# Shaping a nanobody against ClpS

The surface covered by this nanobody was a group of β-strands and flanking helices on ClpS, the bacterial ATP-dependent Clp protease adapter protein. All structures and effects on binding described here were computed, not measured in an experiment.

Target sequence: MHNEKGKNGDEYRHDAFIMPKMRSKLQKPKLYRVLLLDDDYTPMDFVIFVLKSFFKKNFEEAMHIMLSVHQNGVGECGIYNYEVAEMKIIQVRECARQNEHPLQCVMEWK

Starting nanobody: QVQLVESGGGLVQPGGSLRLSCAASGFPFRAWNMYWVRQPPGKGLEWVSGINSEGDSTIYADSVEGRFTIIRDNDKKMVYLQMTSLKTEDTAVYYCAKGYIVEGKVVYDYEGQGTQVTVSS

Predicted structure:
């Protein structure tokens, strides 16, 4: 692990903090986008399988999302409350690891 | 190739104001939540603020809440940080970043050289 000082602009620099309590100004449920991230190893057909199996996408929808992952680095799988989003992420990670793929599934607050 | 270019820093007295800008390119800006982080002299990076992809929800570190405002313009692919009531503790290099949540933590990438903010008498 590296101490980041902000001088290296040529590579991604990663840092993390505990997610603060998030609120909209209106009293409505917090929603989260579930995302797939690109990598050099996960086969495209596995990405399509994941989208169909865990996110209720048909083939054409899954193809469009897979292409977004490949072309843009990220593809949106669905929008859920926190507990469902977390469950989807765990399911995808477990499936990817059982099939020996490094596919990352993450979320962002909406 | 993600590019994030920060500007607007400078020297300001305590109690003063500055507005930082971040020009983004090389990624689908509208799809990403955006963040400001900072590096005080001799310290590691600190998270400062975040704004969701649509620009209608914001979060702030306790130390800056009420003094800083994050704004984005998706048409211009810009992120701003309006800083007021600046303190010497706000002295840092400020970076903008894109990111996502992993295991309850925000992981972010920053590519720019940052912009220096110095708050001093």
């Amino acid at each position: 692990m590296h101490n980041e000082k902000g001088k290296n602009g040529d590579e991604y620099r990663h840092d993390a903090f505990i997610m603060p309590k998030m609120r909209s100004k209106l009293q409505k449920p917090k929603l989260y986008r579930v995302l797939l991230l690109d990598d050099d190893y996960t086969p495209m057909d596995f990405v399509i399988f994941v989208l169909k199996s865990f996110f209720k996408k048909n083939f054409e929808e899954a193809m469009h999302i897979m292409l977004s992952v490949h072309q843009n680095g990220v593809g949106e799988c669905g929008i859920y409350n926190y507990e469902v989003a977390e469950m989807k992420i765990i399911q995808v990670r477990e499936c990817a690891r059982q099939n020996e793929h490094p596919l990352q599934c993450v979320m962002e607050w909406k | 190739q993600v590019q994030l270019v920060e500007s607007g820093g400078g020297l300001v007295q305590p109690g003063g104001s500055l507005r930082l800008s971040c020009a983004a390119s090389g990624f689908p800006f509208r799809a990403w939540n955006m963040y400001w982080v900072r590096q005080p002299p001799g310290k590691g990076l600190e998270w400062v603020s975040g704004i969701n992809s649509e620009g209608d929800s914001t979060i702030y570190a306790d130390s800056v809440e009420g003094r800083f405002t994050i704004i984005r313009d998706n048409d211009k692919k810009m992120v701003y940080l309006q800083m007021t009531s600046l303190k010497t503790e706000d002295t840092a290099v400020y970076y903008c970043a894109k990111g996502y949540i992993v295991e309850g933590k925000v992981v972010y990438d920053y590519e720019g050289q940052g912009t220096q903010v110095t708050v001093s008498s």

Numbering runs sequentially along each chain and follows no antibody scheme. Target residues are labelled as such; all others belong to the binder. Each trial was compared with the baseline, the best design up to that point.

## CDR3 and the target's strands

Trial 1 introduced Tyr100Asn, and the variant was predicted to perform far worse against the target than the baseline. Tyr100, in the third binding loop (CDR3), had rested against target Leu37, Val106 and Glu108. With asparagine, the binder could not be placed reliably. A small polar amide probably could not cover this largely hydrophobic strand surface as the ring had.

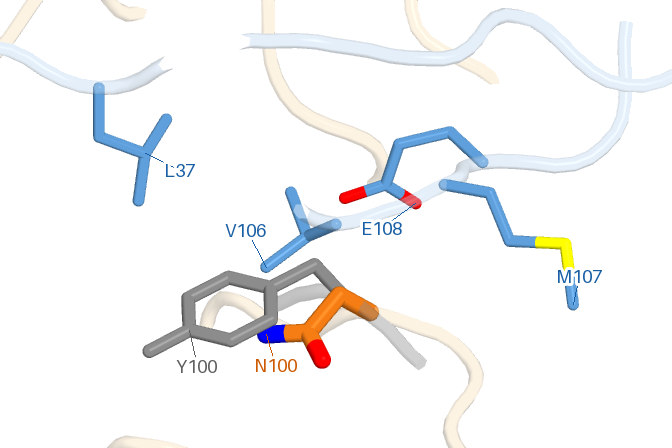
Tyr100Asn is shown with the old side chain in gray, the new one in orange, and target Leu37, Val106, Met107 and Glu108 in blue. The close-ups each come from a single predicted structure, whose polar contacts are dashed; a bond that most other predictions lack is treated as absent in the text.

When Gly104Val and Val106Met were applied in trial 2, contact with the target was expected to weaken. Both original residues had made backbone-to-backbone hydrogen bonds, Gly104 with target Met19 and Val106 with target Phe17. Their replacements only grazed ClpS, and Trp47 and Tyr108 also lost some packing. The larger side chains may have disturbed the backbone pairing, although neither mutation could be blamed separately.

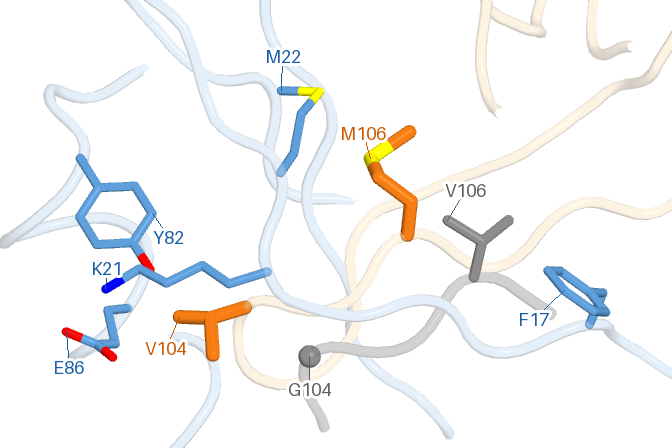
Gly104Val and Val106Met are shown near target Phe17, Met22, Tyr82 and Glu86.

With Val102Arg and Tyr108Ala, in trial 3, the modelled complex seemed about as tightly bound as before, and the baseline was retained. Position 102 exchanged packing against target Val106 for a hydrogen bond to target Gln104. Ala108 still met target Phe17 but no longer target Asp15, while Asn33, Val37 and Tyr110 gained contacts. The gains and losses may have cancelled.

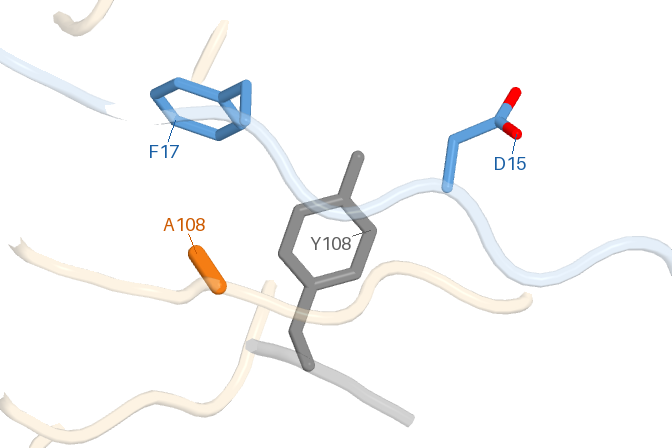
Tyr108Ala is shown beside target Asp15 and Phe17.

In trial 4, Ile59Lys and Ile101Tyr left the binder's predicted hold looser than the baseline's. The binder shifted, and position 59, just past CDR2, traded target Pro20 and Met22 for target Pro29 while staying against target Trp109. Tyr101 kept the backbone bond and packing with target Met107 but lost the isoleucine's contacts with target Met19 and Tyr32. Poorer hydrophobic packing at either site could have been responsible.

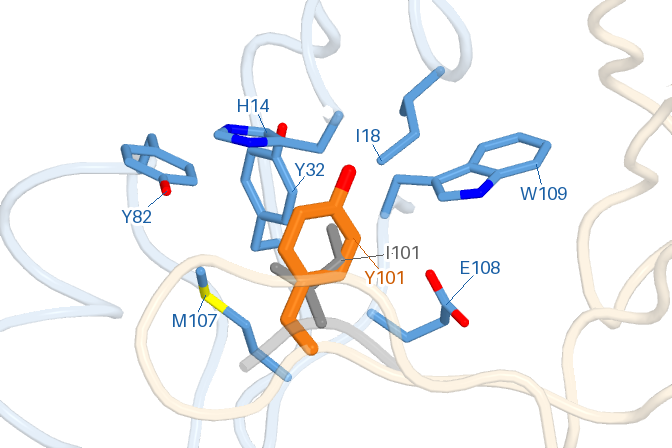
Ile101Tyr is shown among target Ile18, Tyr32, Met107 and Trp109.

## CDR1 and the CDR3 side chains

Carrying Ala31Leu, the binder of trial 5 was predicted to bind better than the baseline. This CDR1 position kept its backbone hydrogen bond to target Arg33, and the longer side chain now reached target Asn72 and Val74. The added nonpolar contact apparently outweighed the loss of packing between Lys105 and target Ala16. The variant became the baseline.

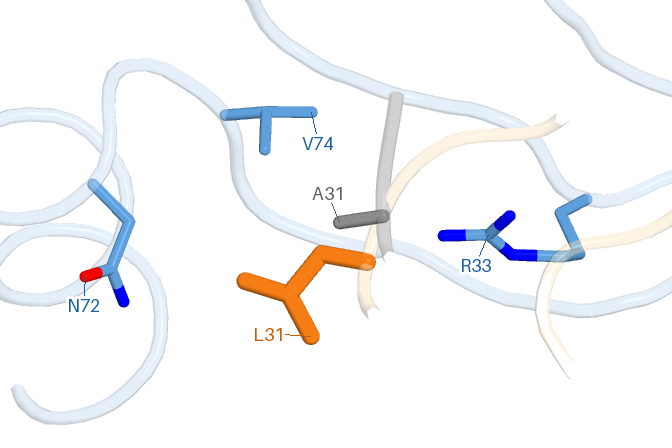
Ala31Leu is shown with target Arg33, Asn72 and Val74.

Trial 6 tested Ile101Tyr alone and predicted that, were it adopted, the target would be held more weakly. Like isoleucine in this baseline, tyrosine lay against target Tyr32 and Met107 and bonded to the latter's backbone, and Glu103 even gained packing against target Arg93. The contacts therefore did not explain the decline.

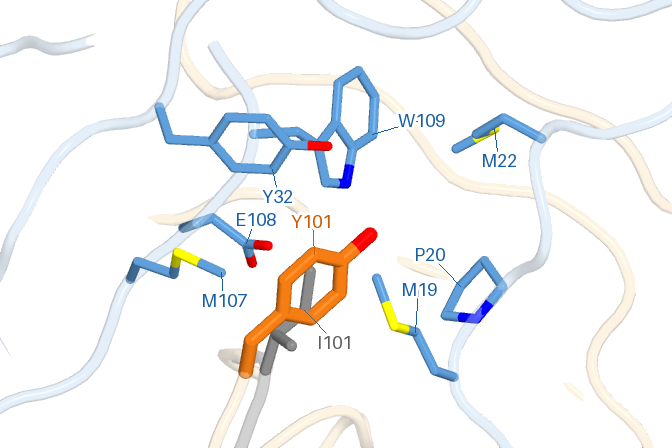
Ile101Tyr is shown near target Met19, Tyr32 and Met107, with the old binder laid onto the new pose.

Against the target, the Leu31Asp variant of trial 7 was computed to perform worse than the baseline. The backbone bond to target Arg33 survived, but the packing against target Asn72 and Val74 disappeared. Alanine, leucine and aspartate all made that bond, so leucine's advantage probably lay in its side chain. A short carboxylate is a poor partner for a valine.

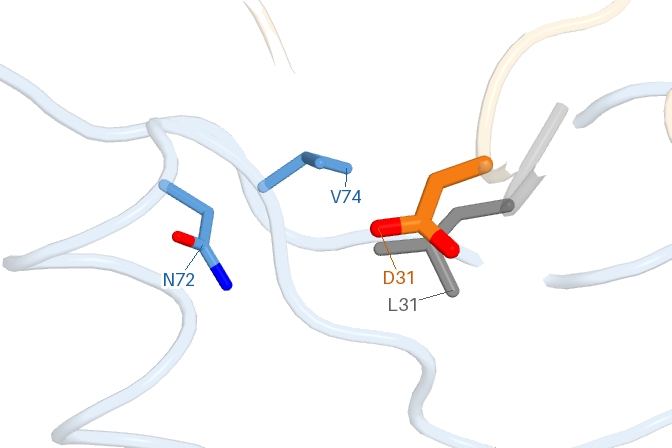
Leu31Asp is shown beside target Asn72 and Val74.

When trial 8 combined Leu31Asp with Glu103Asp, contact with the target was expected to weaken. Position 31 lost the same packing as before, whereas Asp103 preserved the salt bridge to target Arg93 despite being shorter than glutamate. Because Leu31Asp was unfavorable alone, the result said little about position 103.

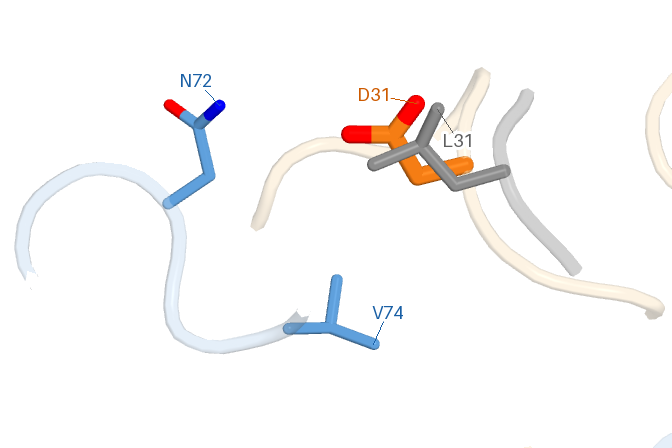
Leu31Asp is shown with target Asn72 and Val74.

## The CDR3 tip and the surface around target Trp109

With Tyr35Lys and Gly104Leu, the modelled complex of trial 9 seemed far more loosely bound. In the baseline, framework residue Tyr35 had hydrogen-bonded to target Glu108 and Trp109, and Gly104 had only brushed target Tyr82. No dependable arrangement emerged for the variant. Loss of the tyrosine's bonds and crowding at the loop tip were both plausible causes.

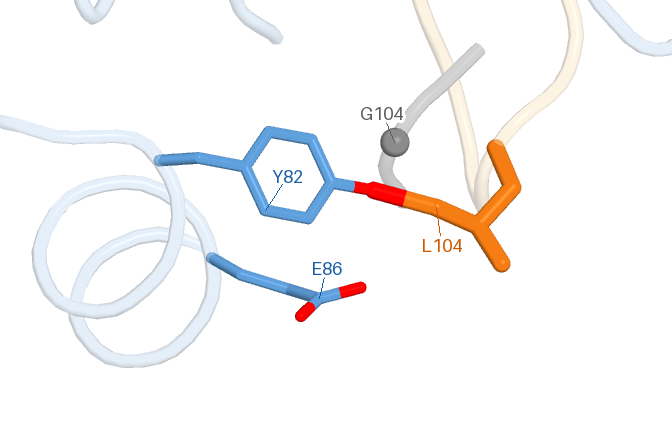
Gly104Leu is shown near target Tyr82 and Glu86.

In trial 10, Glu103Leu and Val106Leu left the predicted hold on the target tighter, and both entered the baseline. Leu103 gave up the salt bridge and settled against target Ile90 and Arg93, on a helix. Leu106 paired its backbone with target Phe17, whereas valine had lacked a consistent contact in the preceding baseline. The binder also shifted, and Ile101 lost contact with target Tyr32. An isoleucine and the aliphatic stem of an arginine can offer leucine a good surface, but the credit belonged to the two mutations jointly.

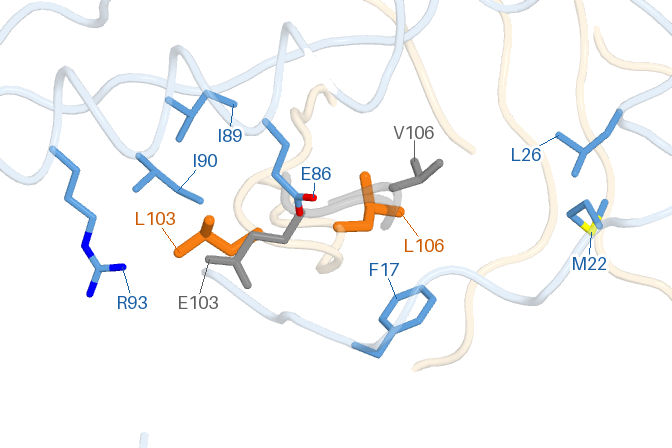
Glu103Leu and Val106Leu are shown with target Phe17, Met22, Ile90 and Arg93.

Carrying Asn52Gly and Tyr100Phe, the binder of trial 11 was predicted to bind far worse than the baseline. Asn52, in CDR2, had lain against target Trp109 and Lys110, but glycine scarcely reached the tryptophan. Phe100 still covered target Leu37 and Val106 but lost target Glu108. The binder moved, and Leu103 parted from target Arg93. The missing asparagine side chain, the missing hydroxyl or both may have mattered.

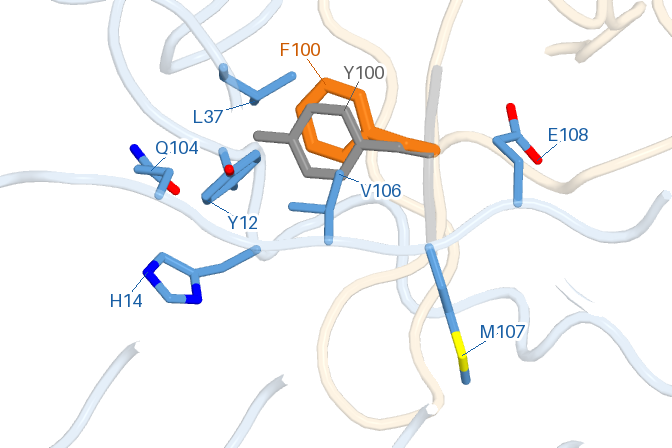
Tyr100Phe is shown among target Leu37, Gln104, Val106 and Glu108.

## Contacts around target Val74, Tyr82 and Arg13

Were the Leu31Tyr and Trp32Phe mutations of trial 12 adopted, the target was expected to be held more weakly. Both new rings touched target Val74, but position 31 lost its backbone bond to target Arg33 and its packing against target Asn72. Leu103 also lost target Arg93. The new aromatic pair may have seated CDR1 less well, suggesting that shape mattered alongside hydrophobicity.

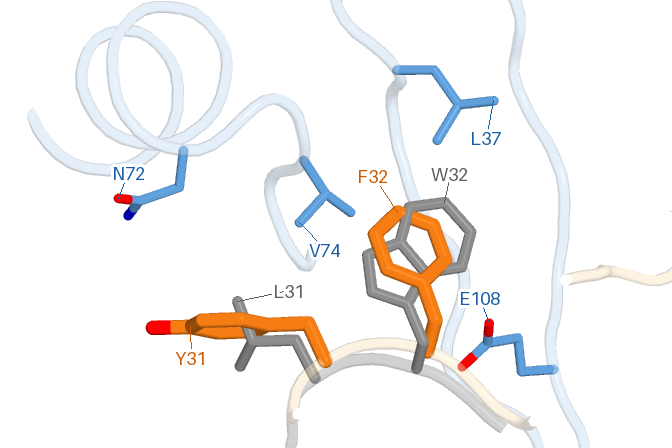
Leu31Tyr and Trp32Phe are shown with target Leu37, Asn72, Val74 and Glu108.

The Gly104Tyr variant of trial 13 was computed to perform worse against the target than the baseline. Glycine had lightly touched target Phe17, Ile18, Met19, Tyr82 and Glu86, whereas tyrosine packed against target Tyr82 alone. A firmer local contact thus brought no overall gain. Glycine's small size or backbone freedom probably helped the loop fit between strand and helix.

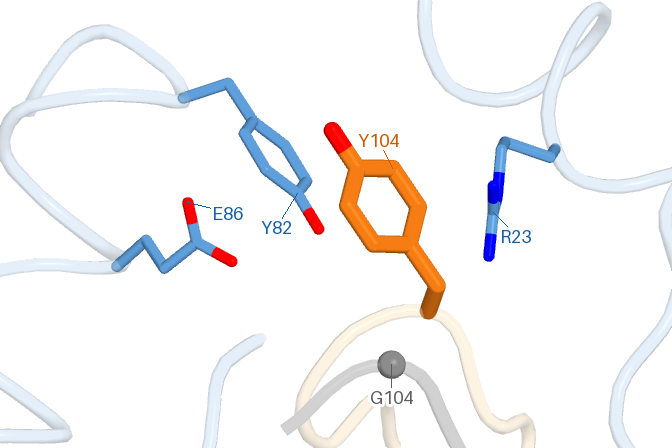
Gly104Tyr is shown near target Arg23, Tyr82 and Glu86.

When Tyr110Glu was applied in trial 14, the predicted contact with the target weakened. Tyr110, at the end of CDR3, had leaned on target Arg13. Glutamate found no lasting partner despite its complementary charge. Elsewhere, Leu31 gained packing with target Val74 and Leu103 lost target Arg93. A broad ring apparently suited target Arg13 better than a flexible acid did.

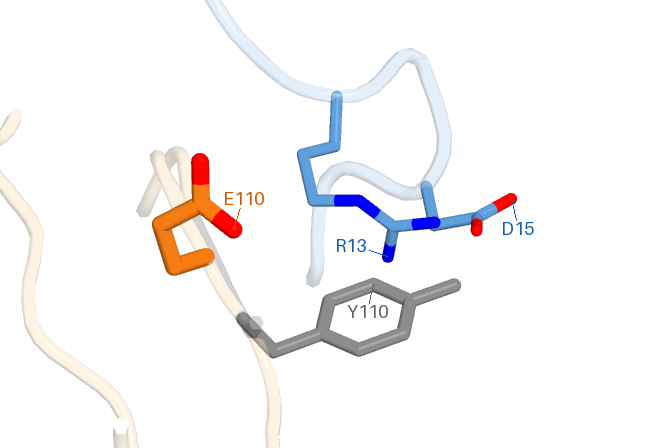
Tyr110Glu is shown beside target Arg13 and Asp15.

## Polar contacts and the flanks of CDR3

With Tyr35Glu and Gly104Asp, in trial 15, the computed complex seemed far more loosely bound. Glu35 lost the tyrosine's hydrogen bonds to target Glu108 and Trp109, and Ser57 and Leu103 also lost packing. Gains that included a backbone bond from Asp104 to target Met19 did not compensate. Repulsion was a possible contributor, since the acids replaced residues lying near target Glu108 and Glu86.

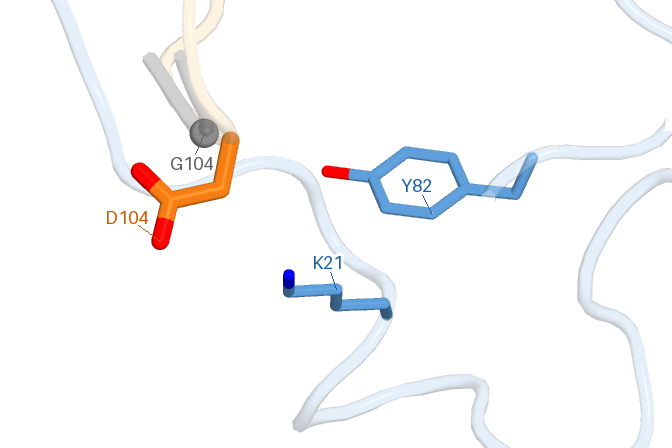
Gly104Asp is shown with target Lys21 and Tyr82.

In trial 16, Leu103Asp left the modelled hold looser than the baseline's. Aspartate formed a salt bridge with target Arg93 in place of leucine's packing against target Ile90 and Arg93. This single mutation suggested that nonpolar contact was worth more here than charge pairing, perhaps because charged groups must shed water before they can pair.

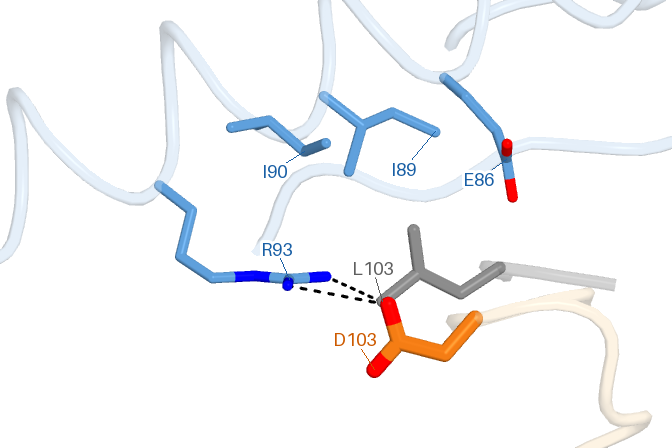
Leu103Asp is shown among target Glu86, Ile89, Ile90 and Arg93.

Carrying Asn33Gln and Tyr108Leu, the binder of trial 17 was predicted to bind far worse than the baseline. Asn33, in CDR1, had hydrogen-bonded to target Glu108 and the backbone of target Trp109; the longer glutamine bonded to the backbone of target Met107 instead. Trp32 and Asn52 lost packing, although Leu31, Ser53 and Glu54 gained contacts. Leu108 kept the backbone bond to target Asp15 and the contact with target Phe17, but no longer packed against the aspartate. The rearranged bonding around position 33 was a possible cause.

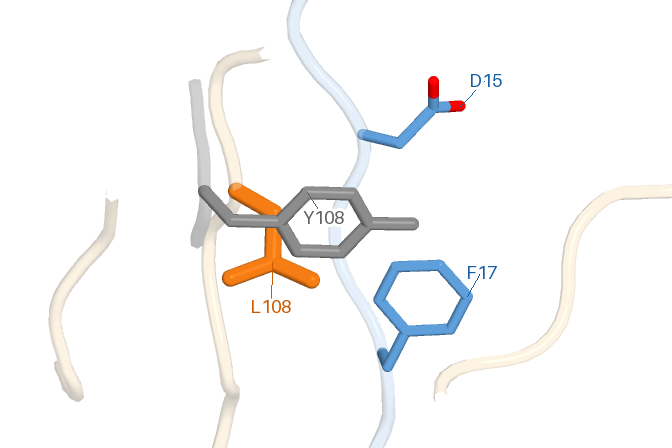
Tyr108Leu is shown beside target Asp15 and Phe17.

Trial 18 paired Pro28Ala with Tyr108Leu and predicted that, with both adopted, the target would be held more tightly. Both were carried forward. Ala28, in CDR1, only skimmed target Asn72, where proline had packed. Leu108 behaved as in trial 17, and Leu31 gained contact with target Val74. These changes did not clearly explain the improvement, and neither mutation was tested alone. The contrast with trial 17 nevertheless pointed to Asn33Gln as the likelier source of that loss.

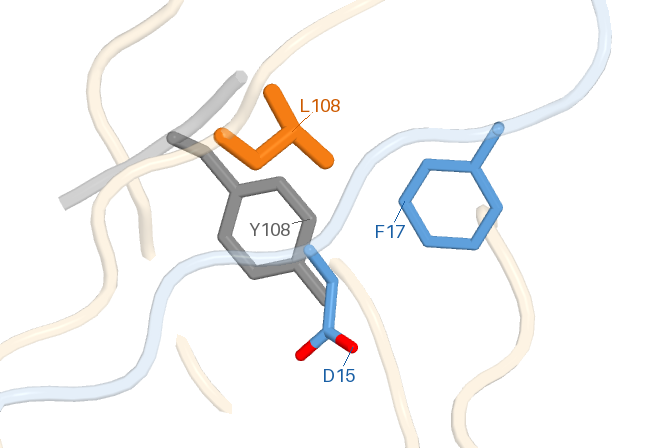
Tyr108Leu is shown with target Asp15 and Phe17.

## The whole interface

The best design overall came from trial 18 and carried Pro28Ala, Ala31Leu, Glu103Leu, Val106Leu and Tyr108Leu. It was predicted to bind far better than the starting nanobody, and its interface was modelled with confidence.

Final nanobody: QVQLVESGGGLVQPGGSLRLSCAASGFAFRLWNMYWVRQPPGKGLEWVSGINSEGDSTIYADSVEGRFTIIRDNDKKMVYLQMTSLKTEDTAVYYCAKGYIVLGKLVLDYEGQGTQVTVSS

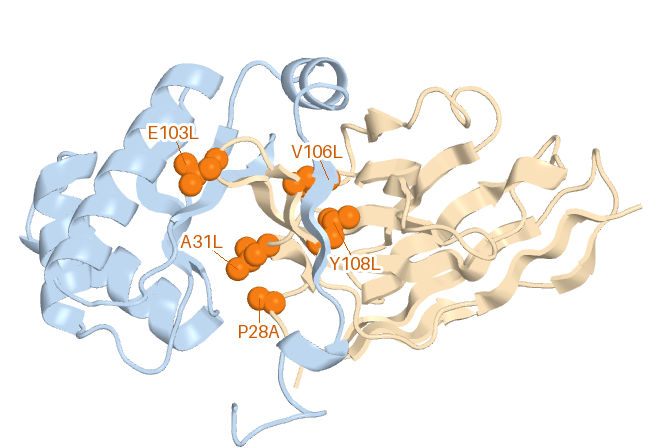
The final complex is shown with ClpS in pale blue, the binder in pale orange, and the side chains that differ from the start as orange spheres.

The predictions favored a CDR3 that paired its backbone with the target's. Ile101, Gly104, Leu106, Leu108 and Tyr110 bonded in this way to target Met107, Met19, Phe17, Asp15 and Arg13, respectively. Around that pairing, they favored leucine at 31 against target Asn72 and Val74, leucine at 103 against target Ile90, isoleucine at 101, glycine at 104, and tyrosine at 100 and 110. Support for Ala28, Leu106 and Leu108 came only from paired mutations, as did the case for keeping Asn33, Tyr35 and Asn52 around target Glu108 and Trp109.

The predictions disfavored aspartate at 31 or 103, glutamate at 110, asparagine at 100 and tyrosine at 101, along with every variant that placed a side chain at 104. On this surface they generally preferred well-fitted nonpolar packing and preserved hydrogen bonds to added charge, even beside a target arginine.